# Side-Chain Changes in a Nanobody Against a DUF924 Protein

The target is a DUF924 domain-containing protein from Woeseiaceae.

Target sequence: MNETTAADVLKFWFDDIEKVRWFKSDPDFDRELEERFGALLAAARNGELTDWCETASGYLALIIVLDQFSRNIFRGRADAFAADDQALQLTLDGIDKGIDEELTLEQRSFFYLPLRHAEDLVMQQLGLRKTRELNAAGYGSDKYALNHLQLIERFGRFPHRNRVLGRADTIEEAQYLADGSAGF

Starting nanobody, numbered sequentially like the target: QVQLVESGGGLVQAGDSLRLSCAASGLTFDDYIMGWFRQAPGREREFVASILSSGSSFYGTDSVKGRFAISRDNAKNTMYLQMNSLKPEDTAVYYCAAKEEYGEGRAFDYWGQGTQVTVSS

The two are predicted to dock like this:
């Protein structure tokens, strides 16, 4: 029978799919995730999977479901962000308990993503520090963590979320969103 | 598969008008910021104009502001660039580009093949 486990989530995310799919918009992939993990995401959001936090792997899998699967399943809608505070609290509690230290460097990068997703400067600063610990150990770069921190420093929020969250752009945010001179 | 296809370019005389079109497929058009870029021989590609999903528009230089007008028709998955009072310095290949509005990157991810606009004096 098909009870989805934390191990199933981690195997899917780290082993079964090509890693390019992690951050690429792909409607077929999004539909596959919804069909396979939509009920799991709903259970996670309702607090029904707290026993997953008994292991480091289960802890990470729950963060990925809440933070990453939400973004695929609810792409372009406000619900993509609705579990962000729940995922963030898991990240903060897990850091406090040393759960992240049991994970591989690649796994830790996903463990910390809720910090980078927070519209909060203190969380962004912690996220940058954690990313730089990974960089010192030979994994990744701080490019995206620094960019996100700079947006929160400048705007107090992520302008790219305004449309889906029903937030009116400020003039400066609209200019930032529309400015094609910086990247093509 | 996302495709952006420009049309409406050509050879015109200074002072003439042209209207460029960009037909988009393979994407949810309303989720995208659409843009026009141009590249003249020997120069870097430059930003001409962009338009948010809301219809808010922005222009890259004062030299095109007031002469060019960007618009979009979300029902037709099409963006336009109305170019009036064309000058020889507007001669370039014009590119349509698209970027997810809710995306975290600043780069336009999808590009058309371009359409040539040539303005003779």
């Amino acid at each position: 029978m098909n009870e989805t486990t934390a191990a199933d989530v981690l195997k899917f995310w780290f082993d079964d799919i090509e890693k390019v799919r992690w951050f690429k918009s792909d409607p077929d992939f999004d539909r596959e995730l919804e069909e396979r993990f939509g009920a799991l995401l709903a259970a996670a959001r309702n607090g029904e999977l707290t026993d997953w936090c008994e292991t480091a792997s289960g802890y990470l899998a729950l963060i990925i479901v809440l933070d990453q699967f939400s973004r695929n399943i609810f792409r372009g809608r406000a619900d993509a962000f609705a579990a962000d505070d729940q995922a963030l609290q898991l990240t903060l509690d897990g850091i406090d308990k040393g759960i992240d230290e049991e994970l591989t460097l690649e796994q830790r990068s996903f463990f910390y993503l809720p910090l980078r997703h927070a519209e909060d400067l203190v969380m962004q600063q912690l996220g940058l520090r954690k990313t730089r610990e990974l960089n010192a150990a030979g994994y990744g770069s701080d490019k995206y963590a620094l960019n996100h921190l700079q947006l929160i420093e400048r705007f107090g929020r992520f302008p790219h979320r305004n449309r889906v969250l029903g937030r009116a752009d400020t003039i400066e945010e609209a200019q930032y969103l529309a400015d094609g001179s910086a990247g093509f | 598969q996302v495709q952006l296809v420009e049309s409406g370019g050509g050879l015109v005389q200074a002072g003439d008008s042209l209207r460029l079109s960009c037909a988009a497929s393979g994407l949810t058009f309303d989720d995208y910021i659409m843009g026009w870029f141009r590249q003249a021989p020997g120069r870097e590609r430059e930003f001409v104009a962009s338009i948010l999903s809301s219809g808010s528009s922005f222009y890259g230089t004062d030299s095109v502001k007031g002469r060019f007008a960007i618009s979009r028709d979300n029902a037709k998955n099409t963006m336009y660039l109305q170019m009036n009072s064309l000058k020889p310095e507007d001669t370039a290949v014009y590119y349509c580009a698209a970027k997810e509005e809710y995306g975290e990157g600043r780069a336009f991810d999808y590009w058309g093949q371009g359409t040539q606009v040539t303005v003779s004096s």

All structures and binding outcomes here come from computation, not experiment.

## Step 1: R106G

With R106G in CDR3, predicted binding is far weaker. The arginine lies against target Y176 and forms a salt bridge with D179. Glycine can do neither and may loosen the loop, which could explain why no reliable pose emerges.

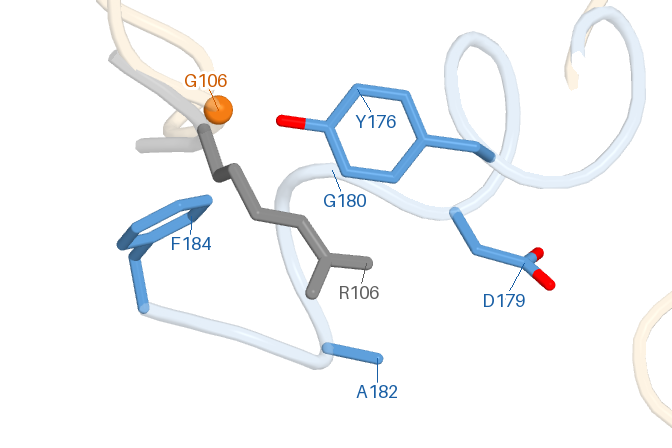
R106G near target Y176 and D179, with the old side chain gray, the new one orange and target residues blue. Throughout, dashed lines are the polar contacts of just the one model drawn; some don't hold up in repeat predictions, and the text doesn't count them.

## Step 2: S50Y

S50Y in CDR2 underperforms badly in silico. The small serine hydrogen-bonds to the backbone of target A178. Tyrosine probably cannot fit so close to the main chain, and the binding mode becomes uncertain.

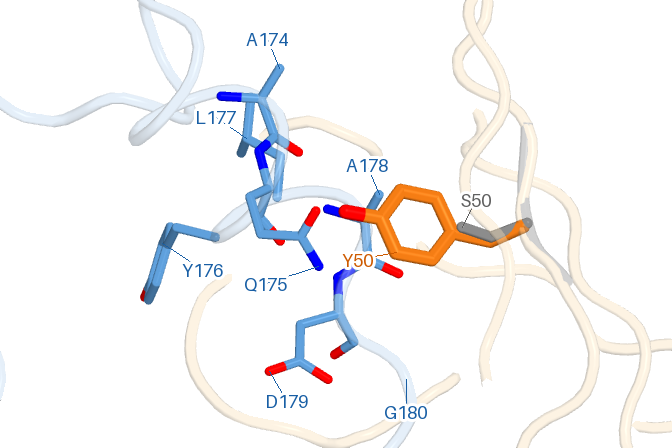
S50Y, overlaid on the earlier pose, near target L177 and A178.

## Step 3: E104S

Predicted affinity decreases sharply with E104S in CDR3. Glutamate rests against target H148 and H160 and hydrogen-bonds to H148. The variant has no dependable pose, plausibly because serine lacks the reach and charge to engage these histidines.

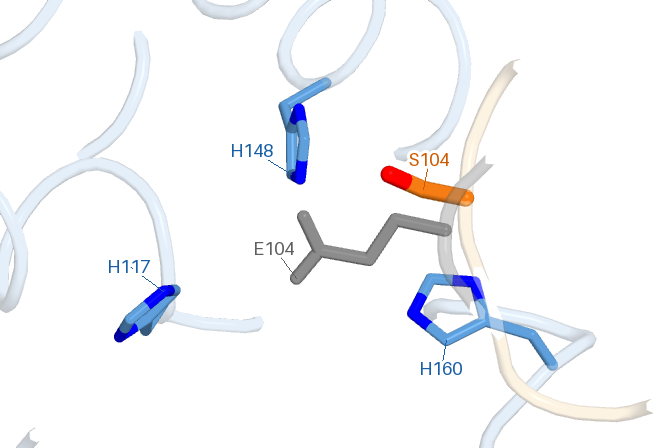
E104S, overlaid on the earlier pose, near target H117, H148 and H160.

## Step 4: D31T, E100D and E104V

Together, D31T, E100D and E104V rank far worse. In CDR1, threonine removes the charge that pairs with target R163. In CDR3, aspartate shortens the side chain bonded to target S25, and valine cannot hydrogen-bond to H148. The complex is no longer modelled with confidence, and any of these changes could be responsible.

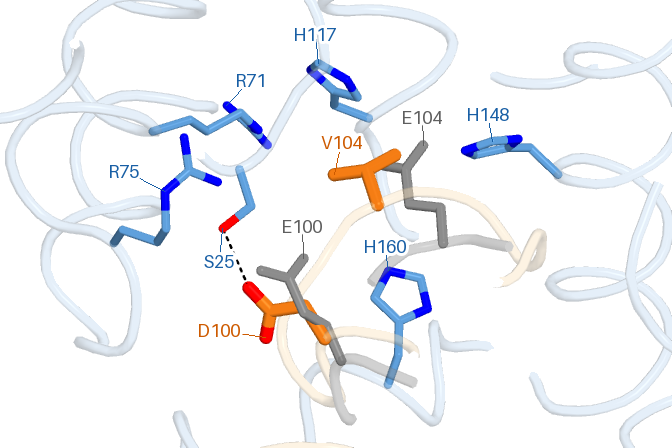
E104V and E100D with target S25, H148 and H160.

## Step 5: L52R, G103W and E104G

L52R, G103W and E104G are predicted to destabilize the complex severely. Arginine puts a charge where CDR2 leucine meets the nonpolar target residues A174, L177 and A178. Tryptophan adds bulk where glycine grazes target H160, and the histidine-binding glutamate is lost again. With no trustworthy pose, these effects cannot be separated.

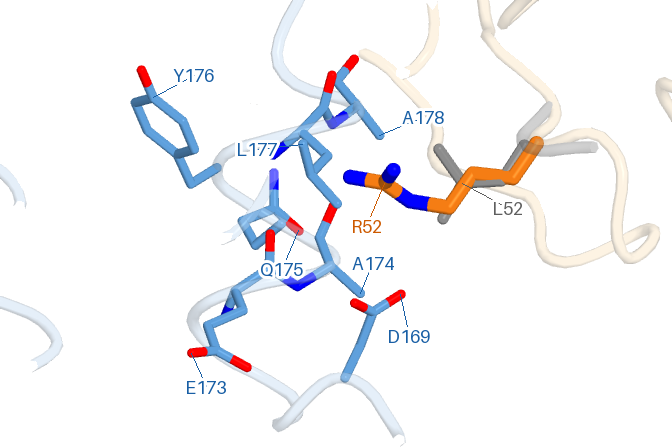
L52R, overlaid on the earlier pose, near target A174, L177 and A178.

## Step 6: F58D

F58D in CDR2 ranks much worse. The phenyl ring covers target A174, Q175 and A178 on a helix. Aspartate is smaller and costly to strip of water, a likely reason the nanobody finds no convincing placement.

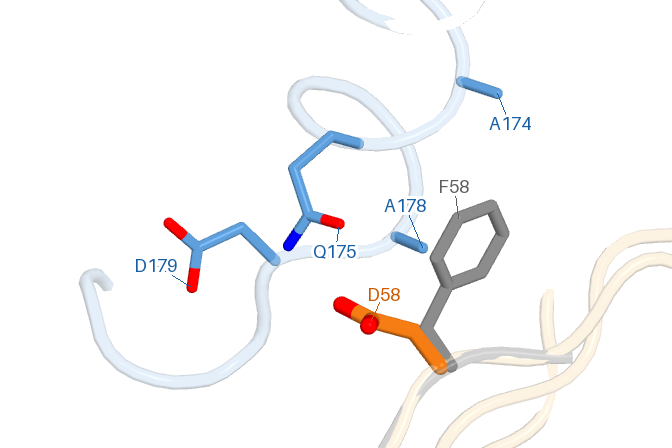
F58D, overlaid on the earlier pose, near target A174, Q175 and A178.

## Step 7: E100L

E100L in CDR3 outperforms the starting design in silico. Glutamate's hydrogen bond to target S25 gives way to a glancing leucine contact, so that bond appears dispensable. The contacts do not explain the gain, though shedding a charge at the interface may help. The variant becomes the best design so far.

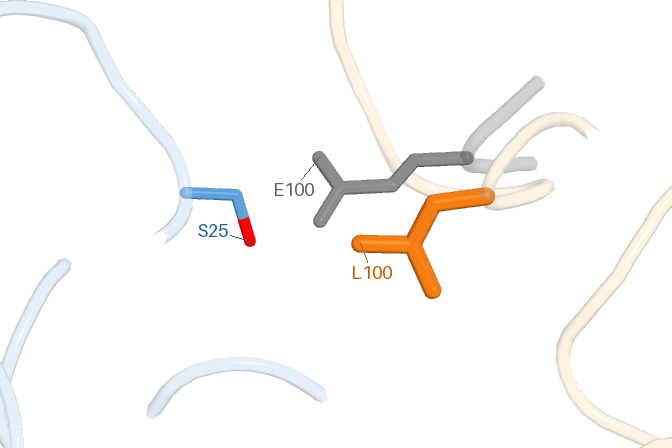
E100L beside target S25.

## Step 8: D31V, S54N and A107Q

Predicted binding is much weaker with D31V, S54N and A107Q. Position 31 loses its salt bridge to target R163, while CDR2 position 54 makes no lasting contact before or after. In CDR3, glutamine meets target G183 more fully than alanine does. The lost bridge is the likeliest cause, but it is not isolated, and the set is dropped.

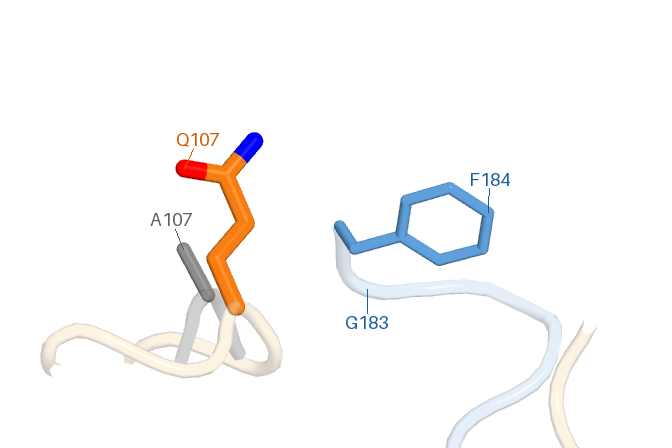
A107Q beside target G183 and F184.

## Step 9: Y102S, G103A and F108V

Predicted affinity increases with the CDR3 changes Y102S, G103A and F108V. Serine keeps tyrosine's contact with target V164 but leaves R75 and G76, and alanine, like glycine, only brushes H160. Valine trades a backbone hydrogen bond to target G183 for contact with F184.

That target ring also changes partners, leaving nanobody R45 and W111 for I33, S50 and K99. This repacking may contribute, although no single change can be credited. All three carry forward.

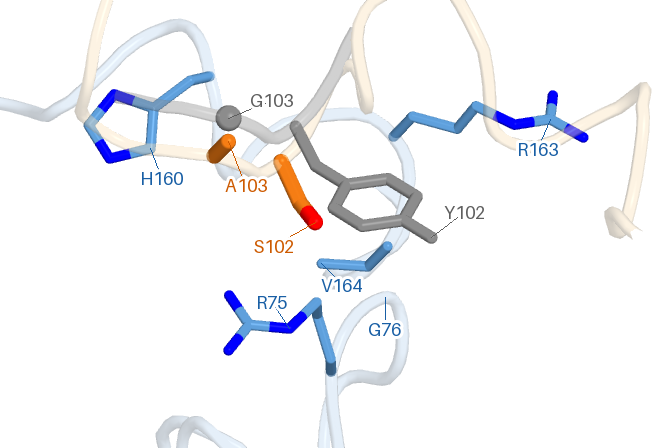
Y102S and G103A with target R75, G76, H160 and V164.

## Step 10: S102Y

The reversion S102Y falls far behind the best design so far in silico. Serine sits against target V164, whereas tyrosine yields no credible pose. Earlier designs accommodate tyrosine, so the problem probably depends on context: with A103 and V108, the loop may no longer have room for it.

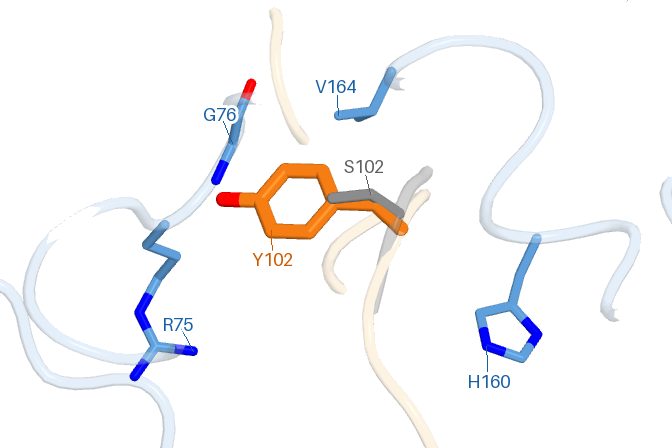
S102Y near target R75, G76 and V164.

## Step 11: D31V

On its own, D31V ranks far worse. The aspartate now only skims target R163, so the contacts hardly explain why valine leaves the pose unresolved. Attraction between opposite charges may matter even without a close salt bridge, consistent with the earlier sets that replace D31.

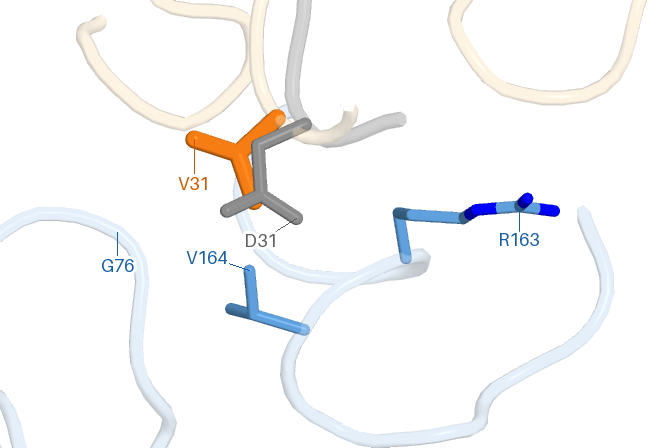
D31V near target R163 and V164.

## Step 12: D30S, S54N and A107Q

D30S, S54N and A107Q are predicted to destabilize the complex greatly. CDR1 position 30 loses its backbone hydrogen bond to target R163, N54 stays clear of the target, and Q107 just reaches F184. Nanobody R106 also loses a hydrogen bond to target Y176. Serine retains the backbone atoms, so the loop may have shifted, but the cause is not isolated.

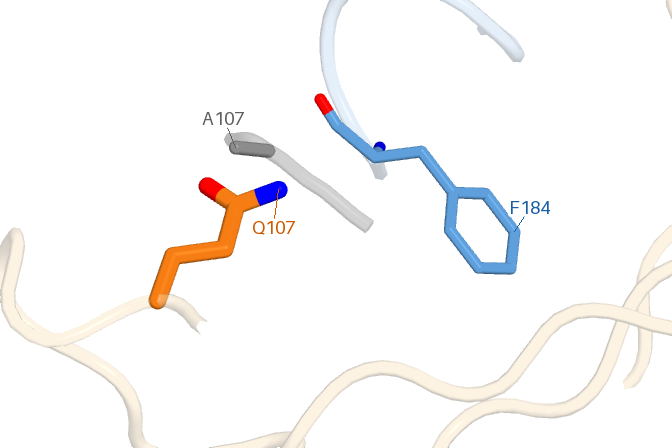
A107Q near target F184, with the old binder overlaid on the new pose.

## Step 13: S54N, A107Q and V108F

With S54N, A107Q and V108F, predicted binding is stronger. The new contacts are light: N54 with target D169, Q107 with A182 and G183, and F108 with G180. Target F184 parts from position 108 and from nanobody I33, F37 and S50.

The benefit may be indirect, since nanobody E104 gains packing against target H148, and R106 gains contact with A182 and a backbone hydrogen bond to G183. S54N and A107Q are evidently acceptable with D30, D31 and F108 present. All three changes are kept.

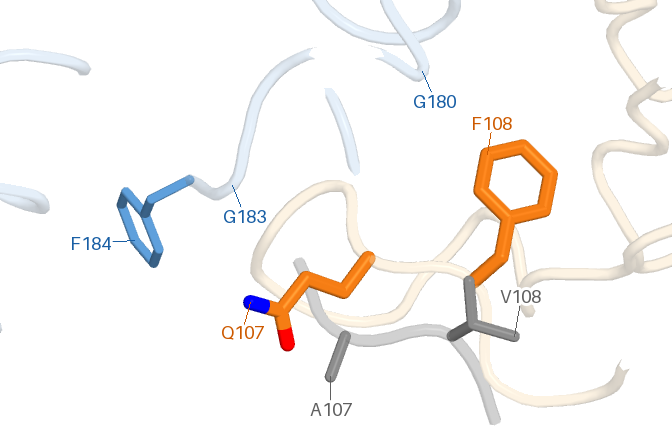
V108F and A107Q with target G180, G183 and F184.

## Step 14: L100Y

L100Y underperforms the best design so far in silico. Leucine by now lies against target R75, while tyrosine merely grazes G76. Nanobody R106 gains a salt bridge to target D179, but L52 loses L177 and S102 loses V164. The larger ring seems to disturb the fit beyond its own site, so leucine stays.

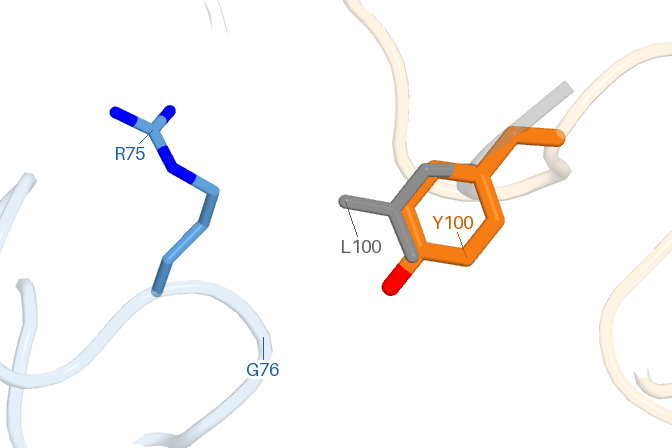
L100Y beside target R75 and G76.

## Step 15: L52F, A103Y and R106L

Predicted affinity decreases steeply with L52F, A103Y and R106L. Aromatic rings replace the leucine against target A174, L177 and A178 and the alanine beside H160. Position 106 loses the polar side chain of an arginine that hydrogen-bonds to the target backbone at Y176 and F184. Crowding or lost bonds could each explain the absence of a reliable pose.

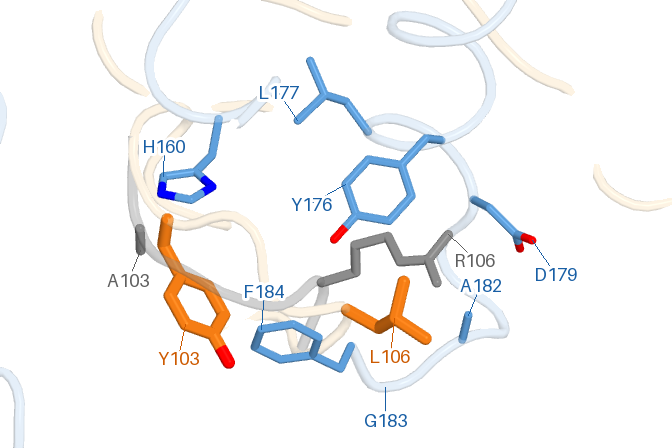
R106L and A103Y, overlaid on the earlier pose, near target H160, Y176 and F184.

## The Resulting Design

The best design overall comes from step 13. It carries S54N, E100L, Y102S, G103A and A107Q, has a confidently modelled interface and ranks far better than the start.

Final sequence: QVQLVESGGGLVQAGDSLRLSCAASGLTFDDYIMGWFRQAPGREREFVASILSNGSSFYGTDSVKGRFAISRDNAKNTMYLQMNSLKPEDTAVYYCAAKLESAEGRQFDYWGQGTQVTVSS

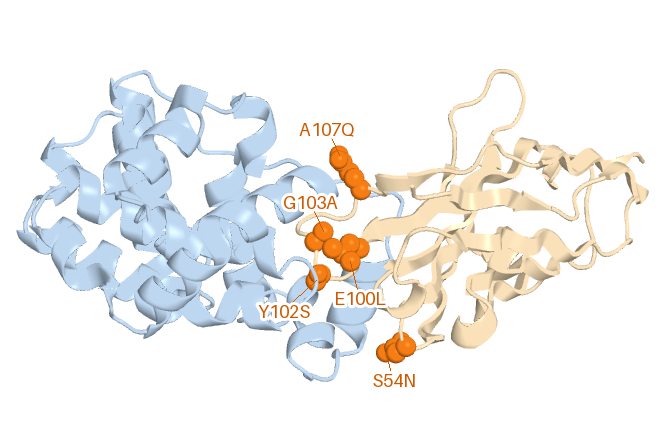
The final complex, with the target pale blue, the nanobody pale orange and side chains that differ from the start as orange spheres.

## What the Target Wants

Against the target helix bearing A174, L177 and A178, the predictions favor nonpolar cover from nanobody I33, L52 and F58, with a small hydrogen-bonding serine at 50. Framework F47 extends this cover to target G180 and S181.

They also favor particular polar partners: glutamate at 104 for target H148 and H160, and arginine at 106 for Y176 and the tail ending in F184. Target R163 is held by a salt bridge from nanobody D31 and hydrogen bonds from S53 and the D30 backbone. In the final CDR3, modest side chains are preferred, with leucine at 100 against target R75 and serine at 102 against V164.

The predictions argue against stripping the charged side chains from 31, 104 or 106, putting aspartate at 58, or placing tyrosine at 50, 100 or, in the remodelled loop, 102. Bulky replacements at 52 and 103 are also suspect, though they appear only alongside other changes.